# A minibinder for a Fur family ferric uptake regulator

The target is a ferric uptake regulator of the Fur family, from Eubacteriales.

Target sequence: MKESIEKHLKEKGLKITNQRKAILEAFQNPEKHLLTAAEVLEIVSKYTDKLNFSTVYRNLETLTEVGILKRINLDNGINNYELDIENHHHHHLICLSCGDAKTIDYCPFDEMRISNKQLQDFTPVDHKLEIYGYCKKCGNNMSCDKLNKKQKVSK

Starting binder sequence: QEPLPPGGAELDMRMRIDKERDRRGRLVQVARSNIRLRWRNERGRDRELPIRLVRAFPLSATVREMLRATTREAADHIARAFQ

A model of the two together, with the target as the first chain:
């Protein structure tokens, strides 16, 4: 599938196992990028019965520790994971109802200007951006197109 | 006012967007943003400047527009805090 899975495991000093490959392949679904441990288990269980929840969870934590995955802790306390193999400019819109995430290809910190003489050479060493709302499926997407049916269905 | 460190700083931003009715009953988007500028000062101590912004936008505003406006506001706040 993606050669980048084995490359990234090798670069981070992890053994290339069928378990880890299967777990990371679950994240390559273009329709759903943010997964809980239970969702990963559900996906990988379709083609192997050798994984249980604790094994999946430990692998997710190990992959997060080495930087292959990113942990996103939602306000409801449920940990979610996503691939972090591109670079640090992956930002997410996270649905507060279903936990689904969309990637944003826009980083506002690249345009950020701080008008202050003491700060003219200021550049953040690092940054993090998380945006929460409701996706289109949950009826409160961050766009206004998803009004509930009592207010009116429009074309 | 505490001077900025030579090593720079980290900036975290968490924004929540909800649909709400304003005082006139119109449906708007309200962006509530918690922003934290974190740095280590000259003495090696961790420091933080928290910024909380609440701003209403028309329903037609895109996430990009709300982010741009919010980060511009945050930059102004940071600039004032270090003068």
């Amino acid at each position: 599938m993606k050669e980048s899975i084995e490359k990234h495991l090798k670069e981070k000093g992890l053994k290339i196992t069928n378990q880890r490959k299967a777990i990371l392949e679950a994240f390559q679904n273009p329709e759903k990028h943010l997964l809980t441990a239970a969702e990963v288990l559900e996906i990988v269980s379709k083609y192997t019965d050798k994984l249980n929840f604790s094994t999946v969870y430990r692998n997710l934590e190990t992959l997060t520790e080495v930087g292959i995955l990113k942990r996103i802790n939602l306000d409801n306390g449920i940990n979610n994971y996503e691939l972090d193999i591109e670079n640090h400019h992956h930002h997410h819109l996270i649905c507060l109802s279903c936990g689904d995430a969309k990637t944003i290809d826009y980083c506002p910190f690249d345009e950020m200007r701080i008008s202050n003489k003491q700060l003219q050479d200021f550049t953040p060493v690092d940054h993090k951006l998380e945006i929460y709302g409701y996706c289109k499926k949950c009826g409160n997407n961050m766009s206004c197109d998803k009004l509930n049916k009592k207010q009116k269905v429009s074309k | 006012q505490e001077p900025l460190p030579p090593g720079g700083a980290e900036l975290d931003m968490r924004m929540r967007i909800d649909k709400e009715r304003d005082r006139r009953g119109r449906l708007v988007q309200v962006a509530r943003s918690n922003i934290r500028l974190r740095w280590r000062n000259e003495r090696g101590r961790d420091r933080e400047l928290p910024i909380r912004l609440v701003r209403a936008f028309p329903l037609s505003a895109t996430v990009r527009e709300m982010l741009r406006a919010t980060t511009r506001e945050a930059a102004d706040h940071i600039a004032r805090a270090f003068q």

Every structure and binding outcome here is computed rather than measured.

## Candidate 1: W39L

Binder W39, on the second strand, makes no steady contact with the target. With leucine there, predicted affinity increases sharply. L39 packs on target F122 and the pose shifts, adding a backbone hydrogen bond from binder G7 to target T123. The smaller hydrophobic side chain probably lets the binder settle against F122. This becomes the best design so far.

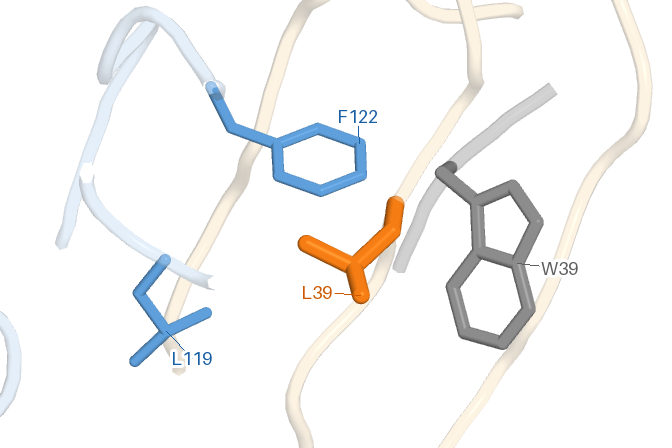
W39L near target L119 and F122, with the old side chain gray, the new one orange and target residues blue. Dashes in these pictures mark polar contacts in a single prediction; the text counts only contacts that most of the models share.

## Candidate 2: M15F/L37R

Binder M15, on the first strand, packs on target I131, and binder L37, on the second, packs on target F109. The pair is strongly disfavored by the calculation. F15 keeps its backbone pairing and adds target L129, but R37 loses steady contact. Trading a hydrophobic contact for a charged side chain may be the cost, though neither change is isolated.

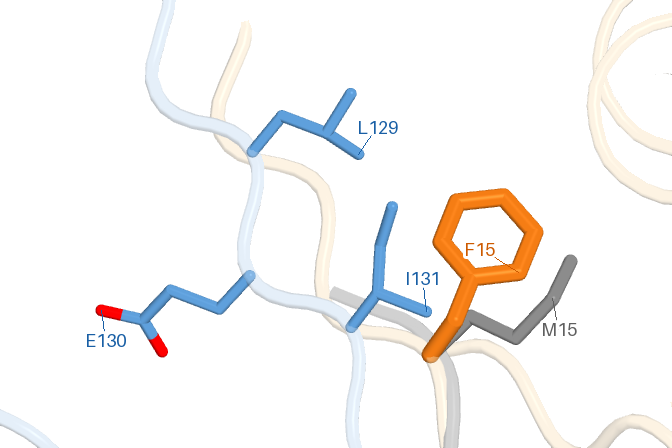
M15F beside target L129, E130 and I131.

## Candidate 3: M15Y/L67F

Binder M15 shares target I131 with the helix residue L67, which also touches target Y106 and L129. This candidate scores below the best design so far. Y15 reaches target L129, while F67 leaves I131 and gains P108 and E111. Two rings may crowd this hydrophobic patch, since binder M13 also loses target L129.

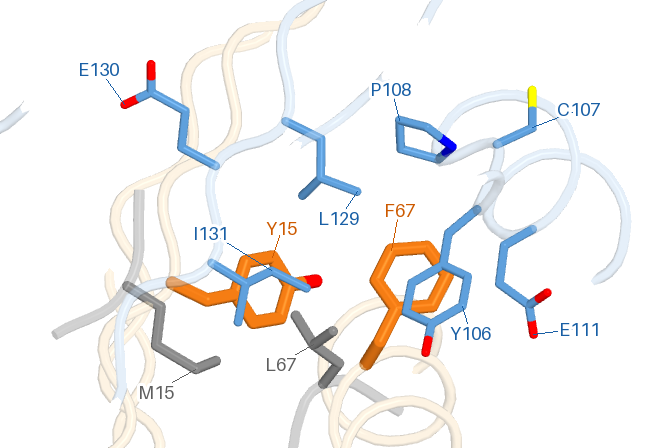
M15Y/L67F near target Y106, P108, E111, L129 and I131.

## Candidate 4: E10A/L11Y/N41R

On the first strand, binder E10 lies near the like-charged target D126, and binder L11 packs on target P108, F109 and M112. The binder's loop residue N41 only grazes target F122. Predicted affinity is essentially unchanged. A10 removes the charge, Y11 packs on target F109 and H127, and R41 on F122. Lost contacts, including those of position 11 with target P108 and M112, may offset these gains.

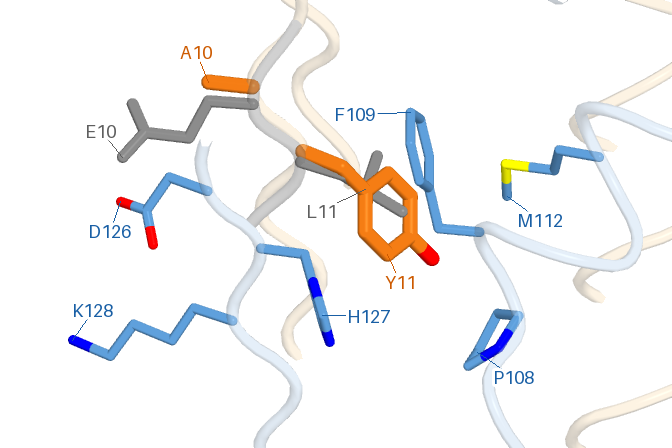
E10A and L11Y near target F109, M112, D126 and H127.

## Candidate 5: G8Q/L11D/A75K

Binder G8 skims target F122, T123 and V125, while L11 pairs with the target backbone at D126 and K128. In the helix, binder A75 touches target M112 and N116. These changes are predicted to destabilize the complex greatly. The pose changes, Q8 and D11 lack steady contacts, and K75 packs on target M112 and I114. A carboxylate at the hydrophobic site of position 11 is a plausible cause.

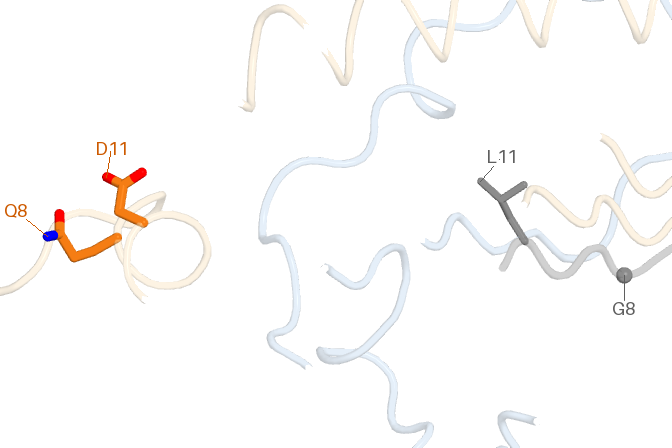
G8Q and L11D, with the earlier binder overlaid on this candidate's pose.

## Candidate 6: A9Y/L67E

Binder A9, on the first strand, packs on target F109 and F122, and binder L67 on target Y106, L129 and I131. Predicted affinity decreases. Y9 spreads over target L119 and F122 through P124 but loses F109, and E67 loses L129. A charge among hydrophobic residues may outweigh any benefit from the ring.

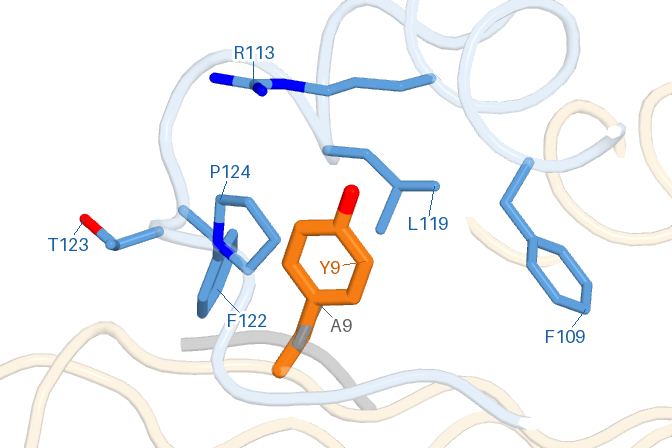
A9Y near target F109, L119, F122 and P124.

## Candidate 7: L11V/R68F

Binder L11 rests on target P108, F109 and M112, while the helix residue R68 brushes target Y106. The calculation disfavors the pair. F68 packs on target E111, and V11 gains H127 but loses P108 and the backbone bond to D126. Valine may be too short to fill this site.

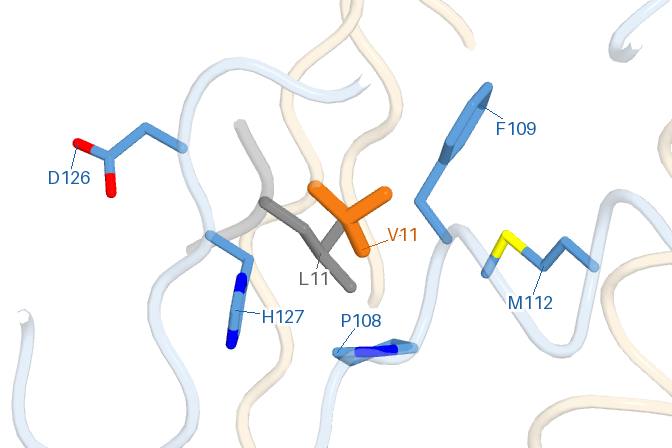
L11V near target P108, F109, M112, D126 and H127.

## Candidate 8: R14Y/M15V/L67H

Binder R14, on the first strand, forms salt bridges with target D75 and E130, and binder M15 and L67 both contact target I131. The candidate scores far below the best design so far. Y14 keeps the packing on target Y132 but has no salt bridges, while V15 and H67 still reach I131. Lost charge pairing and a polar ring in a hydrophobic patch could both contribute.

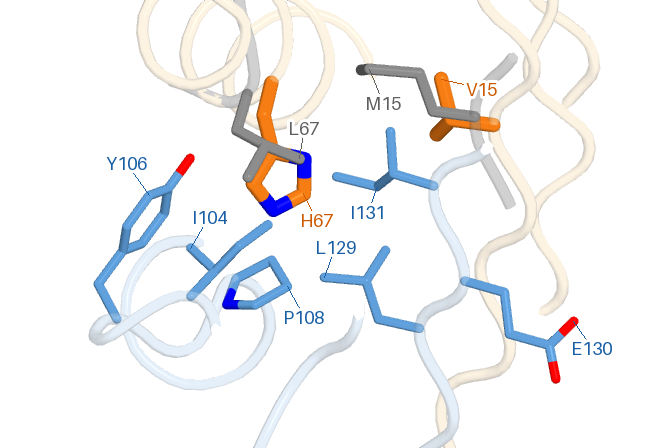
M15V and L67H near target Y106, P108, L129 and I131.

## Candidate 9: L11Y/N41R/T71A

Binder L11 sits on target P108, F109 and M112, and N41 is barely within reach of target F122. The helix residue T71 hydrogen-bonds to target Y106 and packs on P108, E111 and M112. Together the changes are predicted to stabilize the complex. Y11 contacts target F109, M112, R113 and H127, R41 packs on F122, and A71 retains P108 and E111. Since L11Y/N41R brought no gain alongside E10A, the smaller residue at 71 may help the helix and tyrosine fit together. All three changes carry forward.

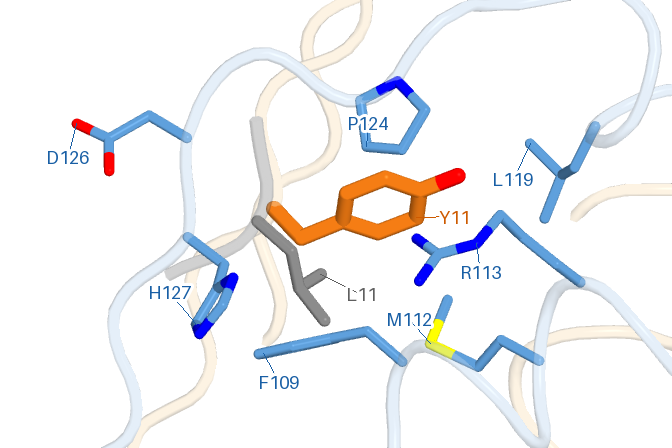
L11Y near target F109, M112, R113 and H127.

## Candidate 10: E10A

Binder E10 still lies against the acidic target D126. Alanine leaves predicted affinity about the same. A10 hardly reaches D126, so either the repulsion is mild or lost packing cancels its relief. E10 stays.

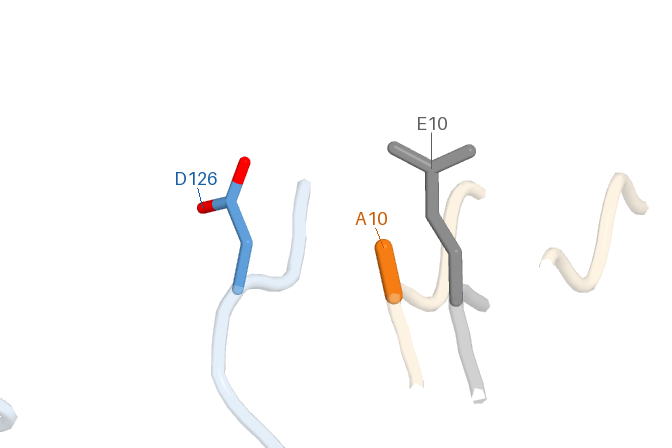
E10A beside target D126.

## Candidate 11: R68A

Binder R68 now packs on target Y106 and forms a salt bridge with E111. The alanine variant scores level with the best design so far. A68 keeps only Y106, suggesting that this salt bridge adds little. R68 is retained.

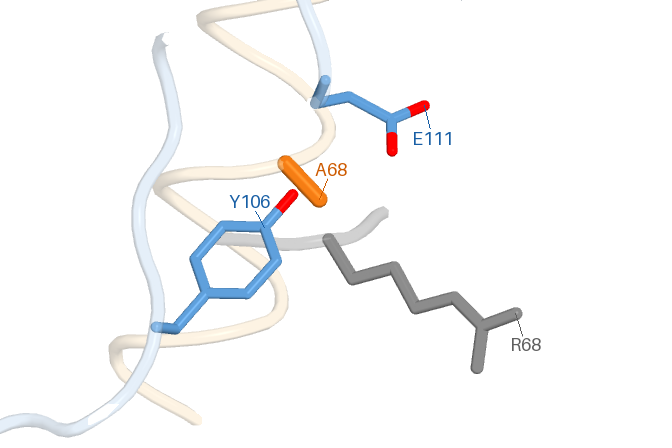
R68A beside target Y106 and E111.

## Candidate 12: M13A/I17Y

On the first strand, binder M13 packs on target P108, F109 and L129, and binder I17 pairs with the backbone of target Y132. Predicted affinity decreases steeply. In a different pose, A13 only grazes target K136 and Y17 packs on G133. Removing methionine probably takes away an anchor, though tyrosine may also contribute.

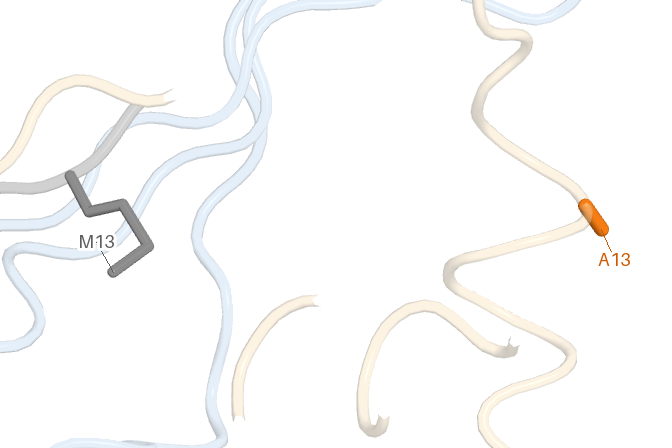
M13A, with the earlier binder overlaid on this candidate's pose.

## Candidate 13: R40H

Binder R40, on the second strand, has only marginal contact with target F122. The calculation is indifferent to histidine here. H40 is equally peripheral, which likely explains the result, and R40 stays.

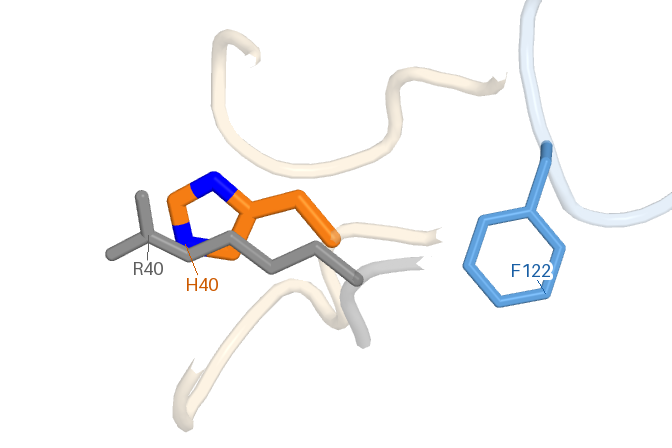
R40H near target F122.

## Candidate 14: D12P/M13G

Binder D12 lightly touches target F109 and K128, while its neighbor M13 packs on target P108, F109 and L129. The pair is heavily disfavored by the calculation. P12 grazes K128, and G13 keeps its backbone bonds but loses all packing. Binder Y11 also loses its bond to target K128. Proline and glycine both suit strands poorly, so distortion may compound the missing side chain.

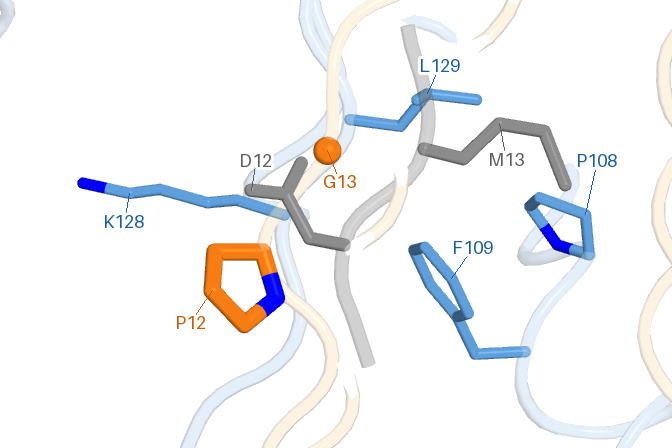
D12P/M13G near target P108, F109, K128 and L129.

## Candidate 15: R16E/R41K

Binder R16, on the first strand, packs on target L96, and binder R41 on target F122. Predicted affinity holds steady. E16 loses L96 and just brushes target Y132, while K41 keeps F122. Neither position appears to require arginine, but the best design so far keeps both.

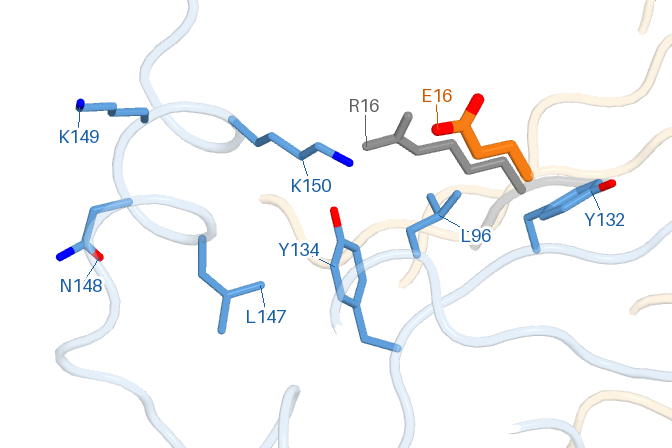
R16E near target L96, Y132 and Y134.

## Candidate 16: P5W/G7F/A74Y

The binder's loop residue P5 packs on target V125, and G7 pairs with the backbone of target T123. In the helix, binder A74 touches target M112. The candidate scores well below the best design so far. Y74 keeps M112, but W5 has no steady contact and F7 loses the backbone bond. Large rings may prevent the start of the strand from lying against the target.

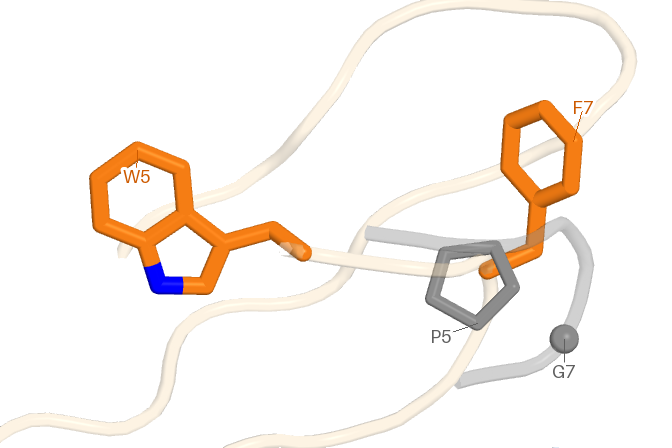
P5W and G7F, with the earlier binder overlaid on this candidate's pose.

## Candidate 17: A9E/M13I

Binder A9 pairs with the target backbone at T123 and V125, and binder M13 packs on target P108, F109 and L129. A large destabilization of the complex is predicted. E9 gains a salt bridge with target R113 and packs on F122 and P124, while I13 loses P108. Branched isoleucine may fit less well than flexible methionine, or glutamate may suit its nonpolar neighbors poorly.

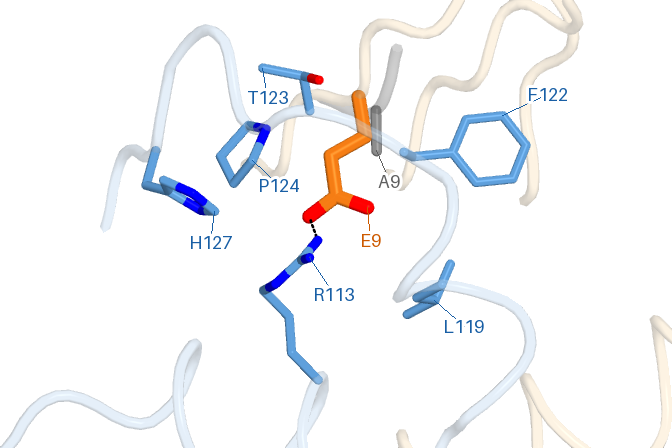
A9E near target R113, F122 and P124.

## Candidate 18: Q29L/F82M

Binder Q29, on the second strand, has no steady target contact, and F82, at the helix end, packs on target Q118. This pair is favored by the calculation. L29 packs on target N141, and M82 adds F122 to Q118. Binder I17 and K19 also gain hydrogen bonds to target N141 and G139, respectively. Better packing at both ends of the interface may explain the gain, and both changes carry forward.

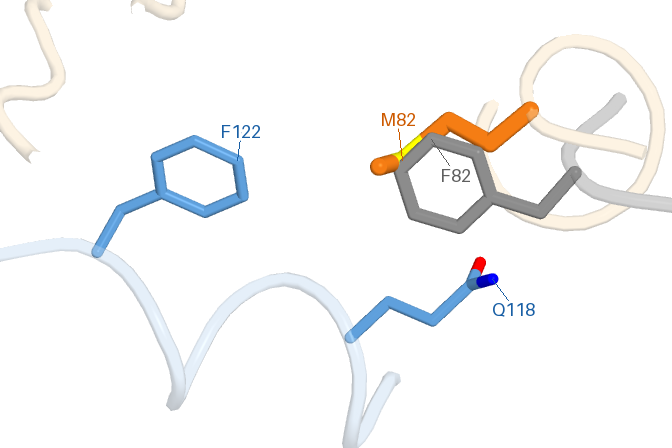
F82M beside target Q118 and F122.

## Candidate 19: M15Y/K19T/I78M

Binder M15 packs on target I131, and binder K19 contacts target G139 and N141. In the helix, binder I78 touches target L119. Predicted affinity barely moves, so none of these is kept. Y15 retains target I131, T19 hydrogen-bonds to N141, and M78 packs on M112. A ring can apparently fit at 15, which points toward the accompanying changes in candidates 2 and 3.

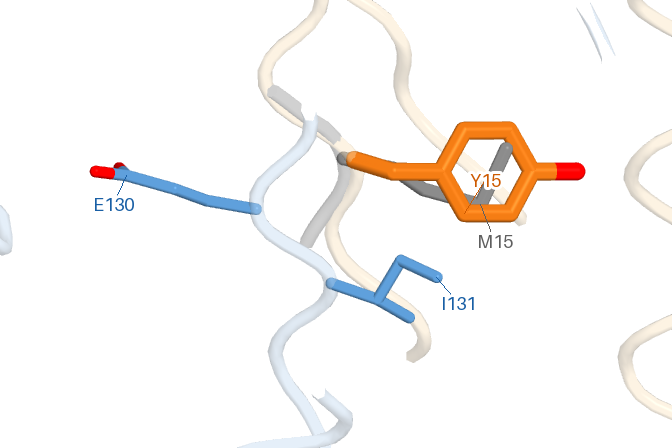
M15Y beside target E130 and I131.

## What this target wants from a binder

The best design overall is candidate 18, which carries L11Y/Q29L/W39L/N41R/T71A/F82M and scores far above the starting binder.

Final binder sequence: QEPLPPGGAEYDMRMRIDKERDRRGRLVLVARSNIRLRLRRERGRDRELPIRLVRAFPLSATVREMLRATAREAADHIARAMQ

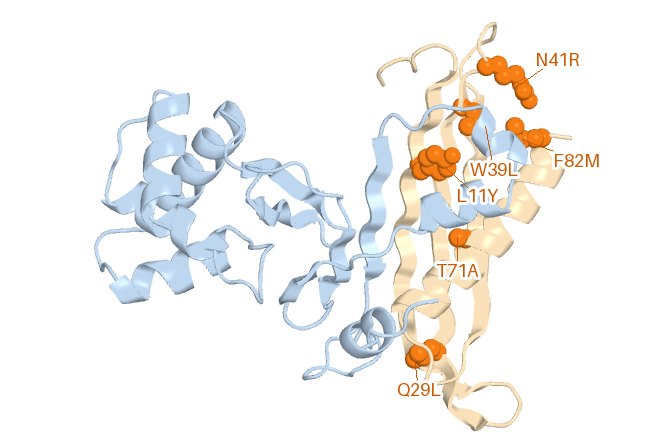
The final complex, with the target pale blue, the binder pale orange and side chains that differ from the start as orange spheres.

The predictions favor a binder strand, residues 7 to 17, paired with the target backbone from T123 to Y132. Hydrophobic side chains from this strand and the helix cover target P108, F109, M112, L129 and I131. The favored choices are tyrosine or leucine at binder position 11, methionine at 13, methionine or tyrosine at 15, leucine at 67 and alanine at 71. Around target F122, leucine at binder position 39 has the clearest support. Methionine at 82 and leucine at 29 are favored as a pair. Binder R14, with its salt bridge to target D75, seems worth keeping, while positions 10, 16, 40 and 68 tolerate the changes tried.

The calculations argue against charges at binder positions 9, 11, 37 and 67, short side chains at 11 and 13, proline at 12, and large rings at 5 and 7. These warnings come from combined changes, so each is an inference. A new salt bridge or extra contact alone does not ensure higher predicted affinity.